# Nanobody design against a DUF5640 domain-containing protein

Target, a DUF5640 domain-containing protein: MKQFYLLAIVATLITACDGLKAIPSEKKSYIGTWQGEYMAITITSDAKINYKYKKDTVSKTIQAPIFEFIGNDFKVSVSGLNTVFVVSKVPYFEDGVWKMVIDDQLVIRKNALYL

Starting nanobody, numbered sequentially along the chain: QVQLVESGGGLVQAGGSLRLSCAASGFTFSSADMHWYRQAPGKEREWVAAIEYDGDETHYADSVKGRFTISRDNAKNTVYLQMNSLKPEDTAVYYCNVPDVAENGTLEYYWGQGTQVTVSA

The two are predicted to dock like this:
């Protein structure tokens, strides 16, 4: 009884940190897989990210729902830690591809070519 | 290994229409955004139109918007450019294109050989 009640409370807290259920329509251009020099990030229509960073000996991965948009930026929460992805240039179409500047990196939306 | 082959170019009078085709192979066509570029004599190659992999979104350069329509047939691995209300300034070699992004973030472009479109006054 007490163990199930405690588990339900913990599950409710975890669920409350799930964030958005969908990318807002005004942020639809963020959706896609974006590749930069040191990072890649996939942003899905159901407002989840898959982020990989690798530079020198440092590597990071984040798989998390987007909690909220703060202007152009967005916040994710992983195990009680908040990470803000700063978008200094929102998605724009240039040279036949979609680009944006996120975490001070220029990233380009990938075509899913498999050779 | 990526191969793009354009066809359907030719000579047409101003106000006329042409339909270009691009047959694609060597990659997963149904997962790739496809583009048309053009290059007029003495000018840099310029972007004309794009269609996303599922056909739901299309994008056009301002100079062709309302006159050109990009489309795709994923069953035939083919992208099309319907060009209506052609003007002499549309005279160019038209190129089919697929961009790729390497893991280091570098853009690579794959081009066809091009098809000549000539619009006479």
């Amino acid at each position: 009884m007490k163990q199930f009640y405690l588990l339900a409370i913990v599950a409710t807290l975890i669920t409350a940190c799930d964030g958005l259920k969908a990318i807002p329509s005004e942020k639809k251009s963020y959706i896609g897989t974006w590749q930069g020099e040191y990072m890649a990030i996939t942003i899905t229509s159901d407002a989840k990210i898959n982020y990989k960073y690798k530079k020198d000996t440092v590597s990071k991965t984040i798989q998390a729902p987007i909690f909220e948009f703060i202007g152009n930026d967005f916040k994710v929460s992983v195990s009680g830690l908040n990470t803000v992805f700063v978008v200094s240039k929102v998605p724009y179409f240039e040279d036949g591809v979609w680009k944006m500047v996120i975490d001070d990196q220029l990233v380009i939306r990938k075509n899913a070519l498999y050779l | 290994q990526v191969q793009l082959v354009e066809s359907g170019g030719g000579l047409v009078q101003a106000g006329g229409s042409l339909r270009l085709s691009c047959a694609a192979s060597g990659f997963t066509f149904s997962s790739a955004d496809m583009h048309w570029y053009r290059q007029a004599p003495g000018k840099e190659r310029e972007w004309v139109a794009a269609i996303e992999y599922d056909g739901d979104e299309t994008h056009y350069a301002d100079s062709v918007k309302g006159r050109f329509t990009i489309s795709r047939d994923n069953a035939k691995n083919t992208v099309y450019l319907q060009m209506n209300s052609l003007k002499p300034e549309d005279t160019a070699v038209y190129y089919c294109n697929v961009p790729d992004v390497a893991e280091n973030g570098t853009l690579e472009y794959y081009w066809g050989q091009g098809t000549q479109v000539t619009v006479s006054a």

All structures and binding outcomes described here were computed rather than measured.

## Asn104 to Asp and Gly105 to Asp

Swapping the nanobody's Asn104 and Gly105 for Asp was predicted to diminish binding. Both CDR3 residues had grazed target Gly36 and Glu37, and the variant had no reliable pose. Charge repulsion from Glu37 or the loss of a flexible glycine could be responsible.

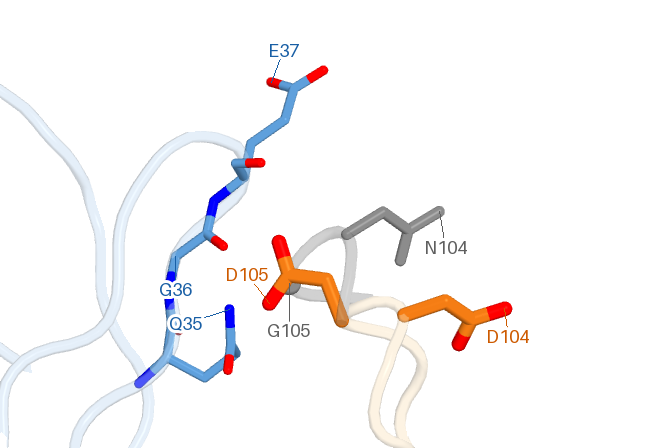
Asn104 to Asp and Gly105 to Asp near target Gln35, Gly36 and Glu37, with old side chains gray, new ones orange and target residues blue. Dashes in these pictures mark polar contacts in a single prediction; the text goes by what most predictions agree on, which may be fewer bonds.

## Ser31 to Asn, Asn104 to Ser and Gly105 to Ser

With Asn at 31 and Ser at 104 and 105, the design came out behind the start in the prediction. Ser31 in CDR1 had packed on target Ala112 and shared a backbone hydrogen bond with it. Again no dependable pose emerged, this time without any added charge.

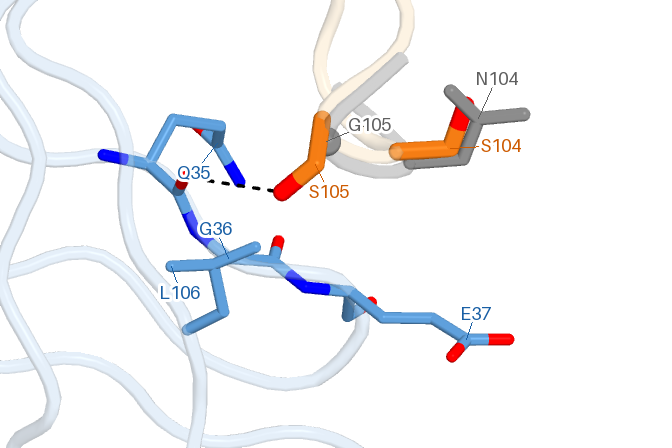
Asn104 to Ser and Gly105 to Ser beside target Gln35, Gly36 and Glu37.

## Ala102 to Gly and Gly105 to Gln

Changing Ala102 to Gly and Gly105 to Gln diminished predicted binding. Ala102 had only brushed target Gln35, yet the variant could not be placed with confidence. All three unsettled variants had replaced Gly105, suggesting that CDR3 needed its small size or backbone freedom.

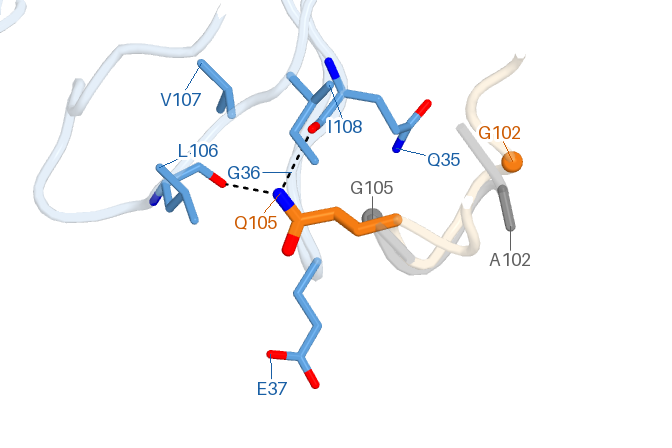
Ala102 to Gly and Gly105 to Gln near target Gln35, Gly36, Glu37 and Ile108.

## Ala32 to Val and Asn104 to Ser

Ala32 to Val with Asn104 to Ser left predicted binding about level. The larger Val32 packed on target Asn111 and Leu113, which alanine had hardly reached, while Ser104 stayed peripheral. Nanobody Ser31 traded packing on target Ala112 for a hydrogen bond to its backbone. The starting design remained the best so far.

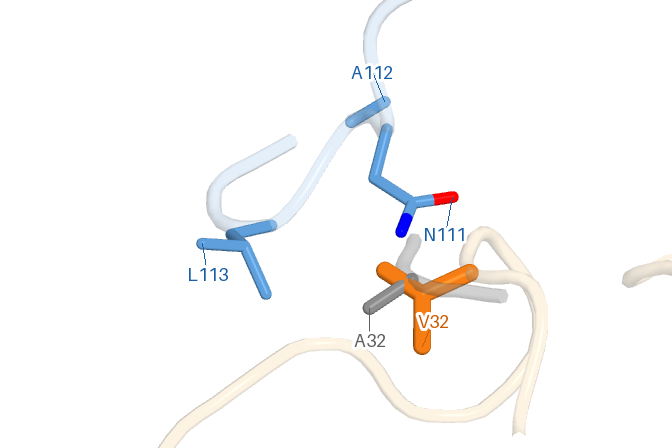
Ala32 to Val beside target Asn111, Ala112 and Leu113.

## Pro99 to Ile, Asn104 to Gly and Tyr109 to His

Three CDR3 swaps, Pro99 to Ile, Asn104 to Gly and Tyr109 to His, were predicted to boost binding greatly, and all were carried forward. Ile99 kept proline's backbone hydrogen bond to target Asn111 but lost its packing on Val97. Gly104 only skimmed the target, and His109 gave up tyrosine's faint contact with target Asp95.

These contacts did not explain the gain. Removing a proline and adding a glycine may have let the loop settle more comfortably, but no swap was tested alone.

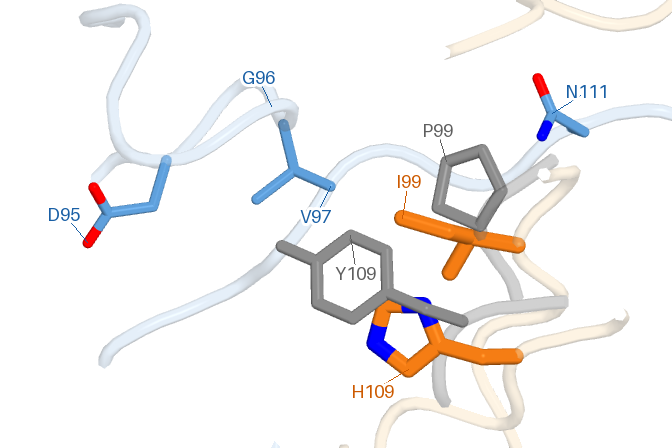
Pro99 to Ile and Tyr109 to His near target Asp95, Gly96, Val97 and Asn111.

## Ser31 to Pro and His59 to Met

Ser31 to Pro with His59 to Met fell far behind the best design so far in the prediction. Pro31 still packed on target Ala112, but nearby Thr28 lost a hydrogen bond to the backbone of target Leu113, perhaps because proline constrained CDR1. In CDR2, Met59 kept histidine's contact with target Phe93 but not with Trp98.

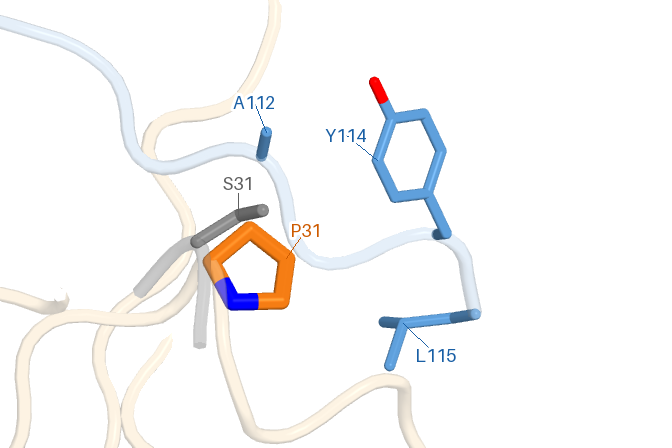
Ser31 to Pro near target Ala112, Tyr114 and Leu115.

## Asp33 to Glu and Ile99 to Gly

Replacing Asp33 with Glu and Ile99 with Gly sharply diminished predicted binding. Asp33 in CDR1 had formed a salt bridge with target Arg109, and both residues had made backbone hydrogen bonds to target Asn111. No trustworthy pose remained. The longer acid may have fitted poorly, or glycine may have loosened the base of CDR3.

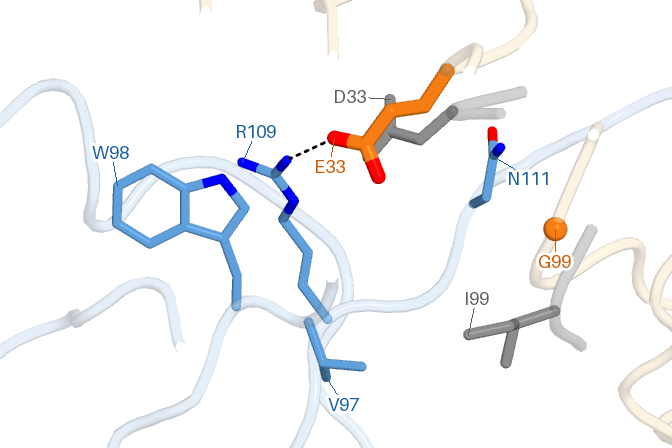
Asp33 to Glu and Ile99 to Gly near target Val97, Trp98, Arg109 and Asn111.

## His59 to Leu and Ile99 to Leu

Leucine in place of both His59 and Ile99 came out far behind in the prediction. His59 had rested on target Phe93 and Trp98, and Ile99 had hydrogen-bonded to target Asn111 through its backbone. The variant's pose was too uncertain to show what became of either contact.

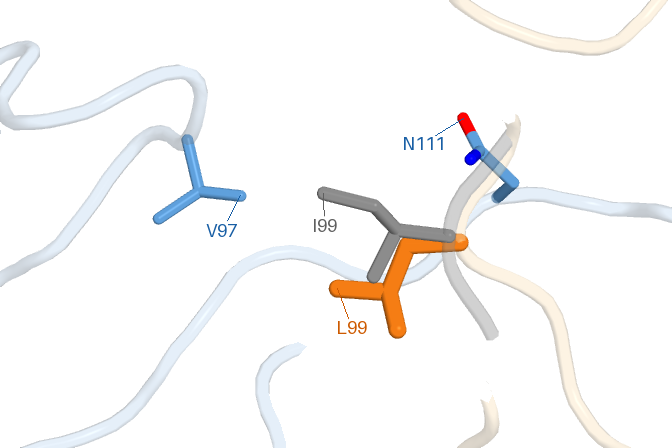
Ile99 to Leu, laid onto the earlier design's pose, beside target Val97 and Asn111.

## Gly26 to Val and His59 to Leu

Gly26 to Val paired with His59 to Leu was predicted to diminish binding. Val26 in CDR1, like glycine, scarcely met target Tyr114, and Leu59 preserved the packing on target Phe93 and Trp98. Framework Trp47 lost contact with target Gly96, while CDR3 gained packing on Gly96 and Val97. The contacts offered no clear explanation.

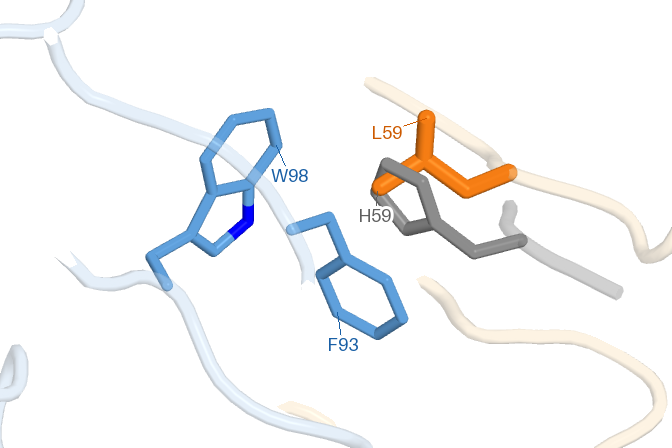
His59 to Leu against target Phe93 and Trp98.

## Ser31 to Asn and Glu108 to Tyr

Ser31 to Asn and Glu108 to Tyr together boosted predicted binding, and both were kept. Asn31 retained the packing on target Ala112 and added a hydrogen bond to its backbone, a natural role for an amide beside an exposed loop. Position 108 in CDR3 had no lasting target contact before or after, though an indirect contribution remained possible. Asn31 had also appeared in the second step, so that setback may have owed more to the accompanying swaps.

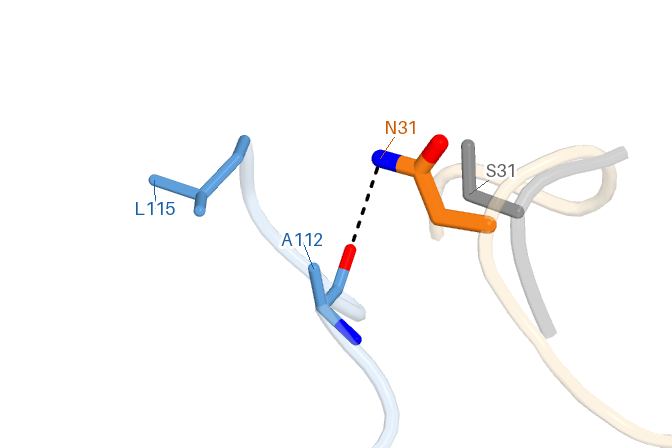
Ser31 to Asn beside target Ala112 and Leu115.

## Ala50 to Tyr and Ala102 to Leu

The design with Ala50 to Tyr and Ala102 to Leu came out ahead in the prediction and became the best so far. In CDR2, Tyr50 kept alanine's packing on target Phe93 and added a hydrogen bond to Trp98, while nanobody Glu52 lost its own bond to that tryptophan. Nanobody Glu57 gained packing on Trp98, and Trp47 lost contact with target Gly96.

An aromatic ring with a polar tip plausibly suited this patch. Leu102 merely brushed target Gln35, making Tyr50 the likelier contributor, although the two were never separated.

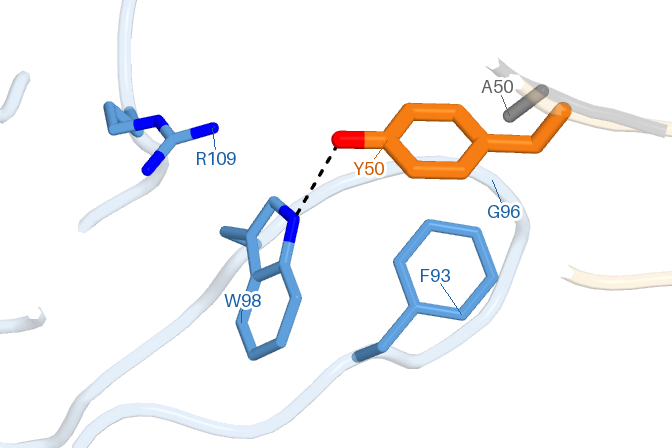
Ala50 to Tyr among target Phe93, Gly96, Trp98 and Arg109.

## Gly26 to Thr, Ile99 to Leu and Gly105 to Ala

Combining Gly26 to Thr, Ile99 to Leu and Gly105 to Ala diminished predicted binding. Thr26 stayed marginal, Leu99 added packing on target Val97, and Ala105 packed on target Gly36. Nanobody Asp100 even gained a salt bridge with target Lys110. The added contacts could not explain the decline, which may have reflected strain from replacing two glycines.

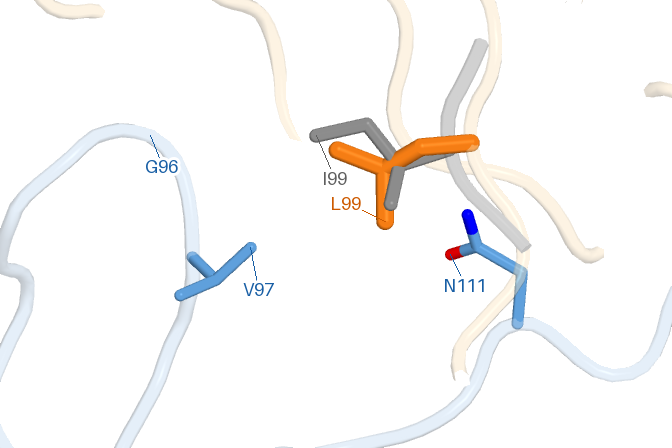
Ile99 to Leu near target Gly96, Val97 and Asn111.

## Gly26 to Tyr, Val101 to Tyr and Gly104 to His

Tyrosines replacing Gly26 and Val101, together with Gly104 to His, were predicted to diminish binding greatly. Tyr101 in CDR3 packed on target Gln35, Ile108 and Lys110 as valine had, but lost the backbone hydrogen bond to Lys110. Its bulk may have displaced the loop. Tyr26 and His104 made only glancing contacts, like the glycines before them.

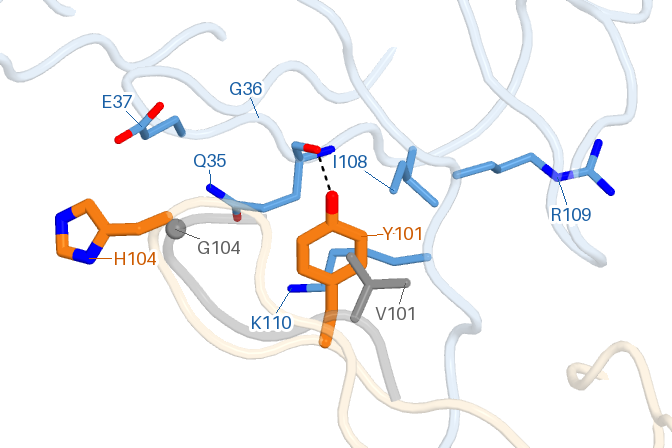
Val101 to Tyr and Gly104 to His near target Gln35, Glu37, Ile108 and Lys110.

## Asn31 to Ile and Gly105 to Thr

Asn31 to Ile with Gly105 to Thr landed far behind in the prediction. Ile31 packed on target Ala112 and Leu115, but its hydrocarbon side chain could not replace asparagine's hydrogen bond. Thr105 added packing on target Gly36 and Ile108. Meanwhile, nanobody Thr28 lost hydrogen bonds to the backbone of target Leu113 and Leu115, and Val101 lost its bond to target Lys110. The extra packing apparently did not compensate.

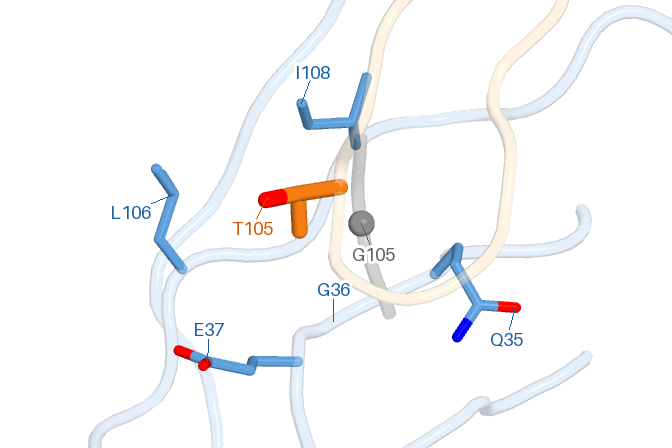
Gly105 to Thr near target Gln35, Gly36, Glu37 and Ile108.

## Asp33 to Asn and Gly104 to Phe

Predicted binding was greatly diminished by Asp33 to Asn with Gly104 to Phe. Neutral Asn33 kept the backbone hydrogen bond to target Asn111 and added another, but lost the salt bridge with target Arg109. Phe104 packed on target Glu37, which glycine had only grazed. The missing charge pair was a plausible cause, though the bulkier loop may have shared the blame.

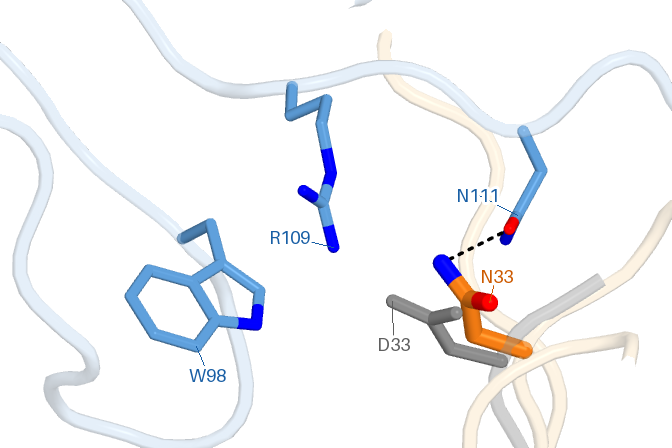
Asp33 to Asn near target Trp98, Arg109 and Asn111.

## Asp56 to Arg and Glu103 to Val

Swapping Asp56 for Arg and Glu103 for Val put the design far behind in the prediction. Asp56 in CDR2 had formed a salt bridge with Lys28 on a target helix, whereas Glu103 had hardly touched target Gln35. The variant had no convincing pose, possibly because arginine turned an attraction into a repulsion.

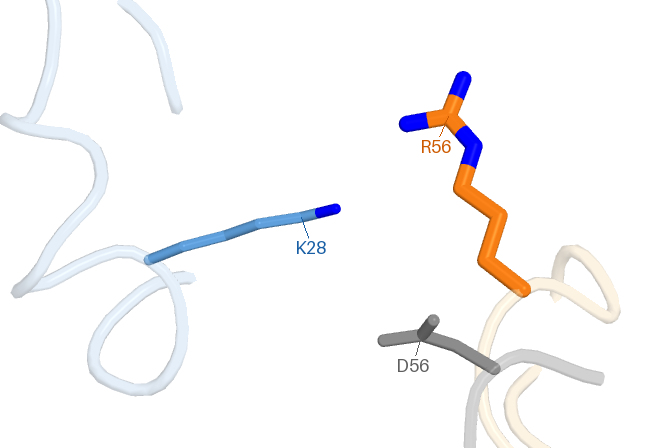
Asp56 to Arg beside target Lys28.

## Thr28 to Tyr and Val101 to Gln

Thr28 to Tyr and Val101 to Gln were predicted to diminish binding sharply. Tyr28 kept the backbone pairing with target Leu113, but exchanged threonine's hydrogen bonds to Leu113 and Leu115 for packing along Leu113, Tyr114 and Leu115. Gln101 reached the backbone of target Arg109 and Asn111 but lost the Gln35 packing and the Lys110 hydrogen bond. As with tyrosine, a larger residue at 101 may have disturbed valine's fit.

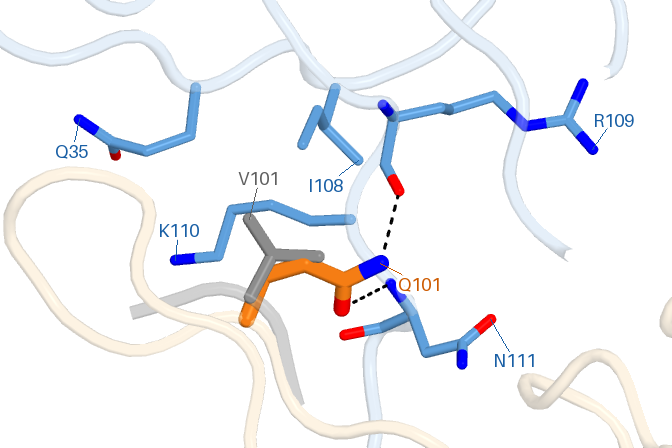
Val101 to Gln among target Gln35, Ile108, Arg109, Lys110 and Asn111.

## The final design

The best design overall carried Ser31 to Asn, Ala50 to Tyr, Pro99 to Ile, Ala102 to Leu, Asn104 to Gly, Glu108 to Tyr and Tyr109 to His. It came out far ahead of the start in the prediction, with a confidently modelled interface.

Final nanobody: QVQLVESGGGLVQAGGSLRLSCAASGFTFSNADMHWYRQAPGKEREWVAYIEYDGDETHYADSVKGRFTISRDNAKNTVYLQMNSLKPEDTAVYYCNVIDVLEGGTLYHYWGQGTQVTVSA

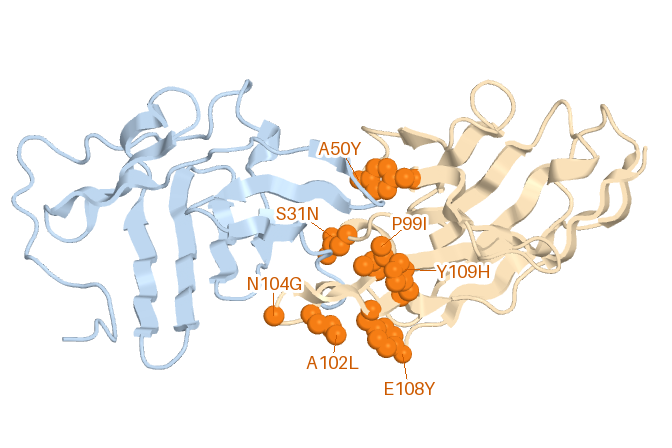
The whole final complex, with the target pale blue, the nanobody pale orange and side chains that differ from the start as orange spheres.

## What this target wants from a binder

The predictions favored small polar side chains along the target loop from Asn111 to Leu115, where nanobody Thr28 and Asn31 hydrogen-bonded to the backbone and Phe27 packed on Leu113. They also favored acids facing the target's basic residues: Asp33 and Glu52 at Arg109, and Asp56 at Lys28. Target Phe93 and Trp98 suited aromatic partners, with Tyr50 meeting both and Trp47 and His59 resting on Phe93.

In CDR3, the favored pattern was Ile99 with its backbone bonded to target Asn111, a compact Val101 against target Gln35, Ile108 and Lys110, and glycines at 104 and 105.

Because swaps always came in groups, these preferences remain inferences. The predictions argued against replacing Gly26, His59 or Gly105, enlarging Val101, altering Asp33 or Asp56, and trading backbone-directed hydrogen bonds for extra packing.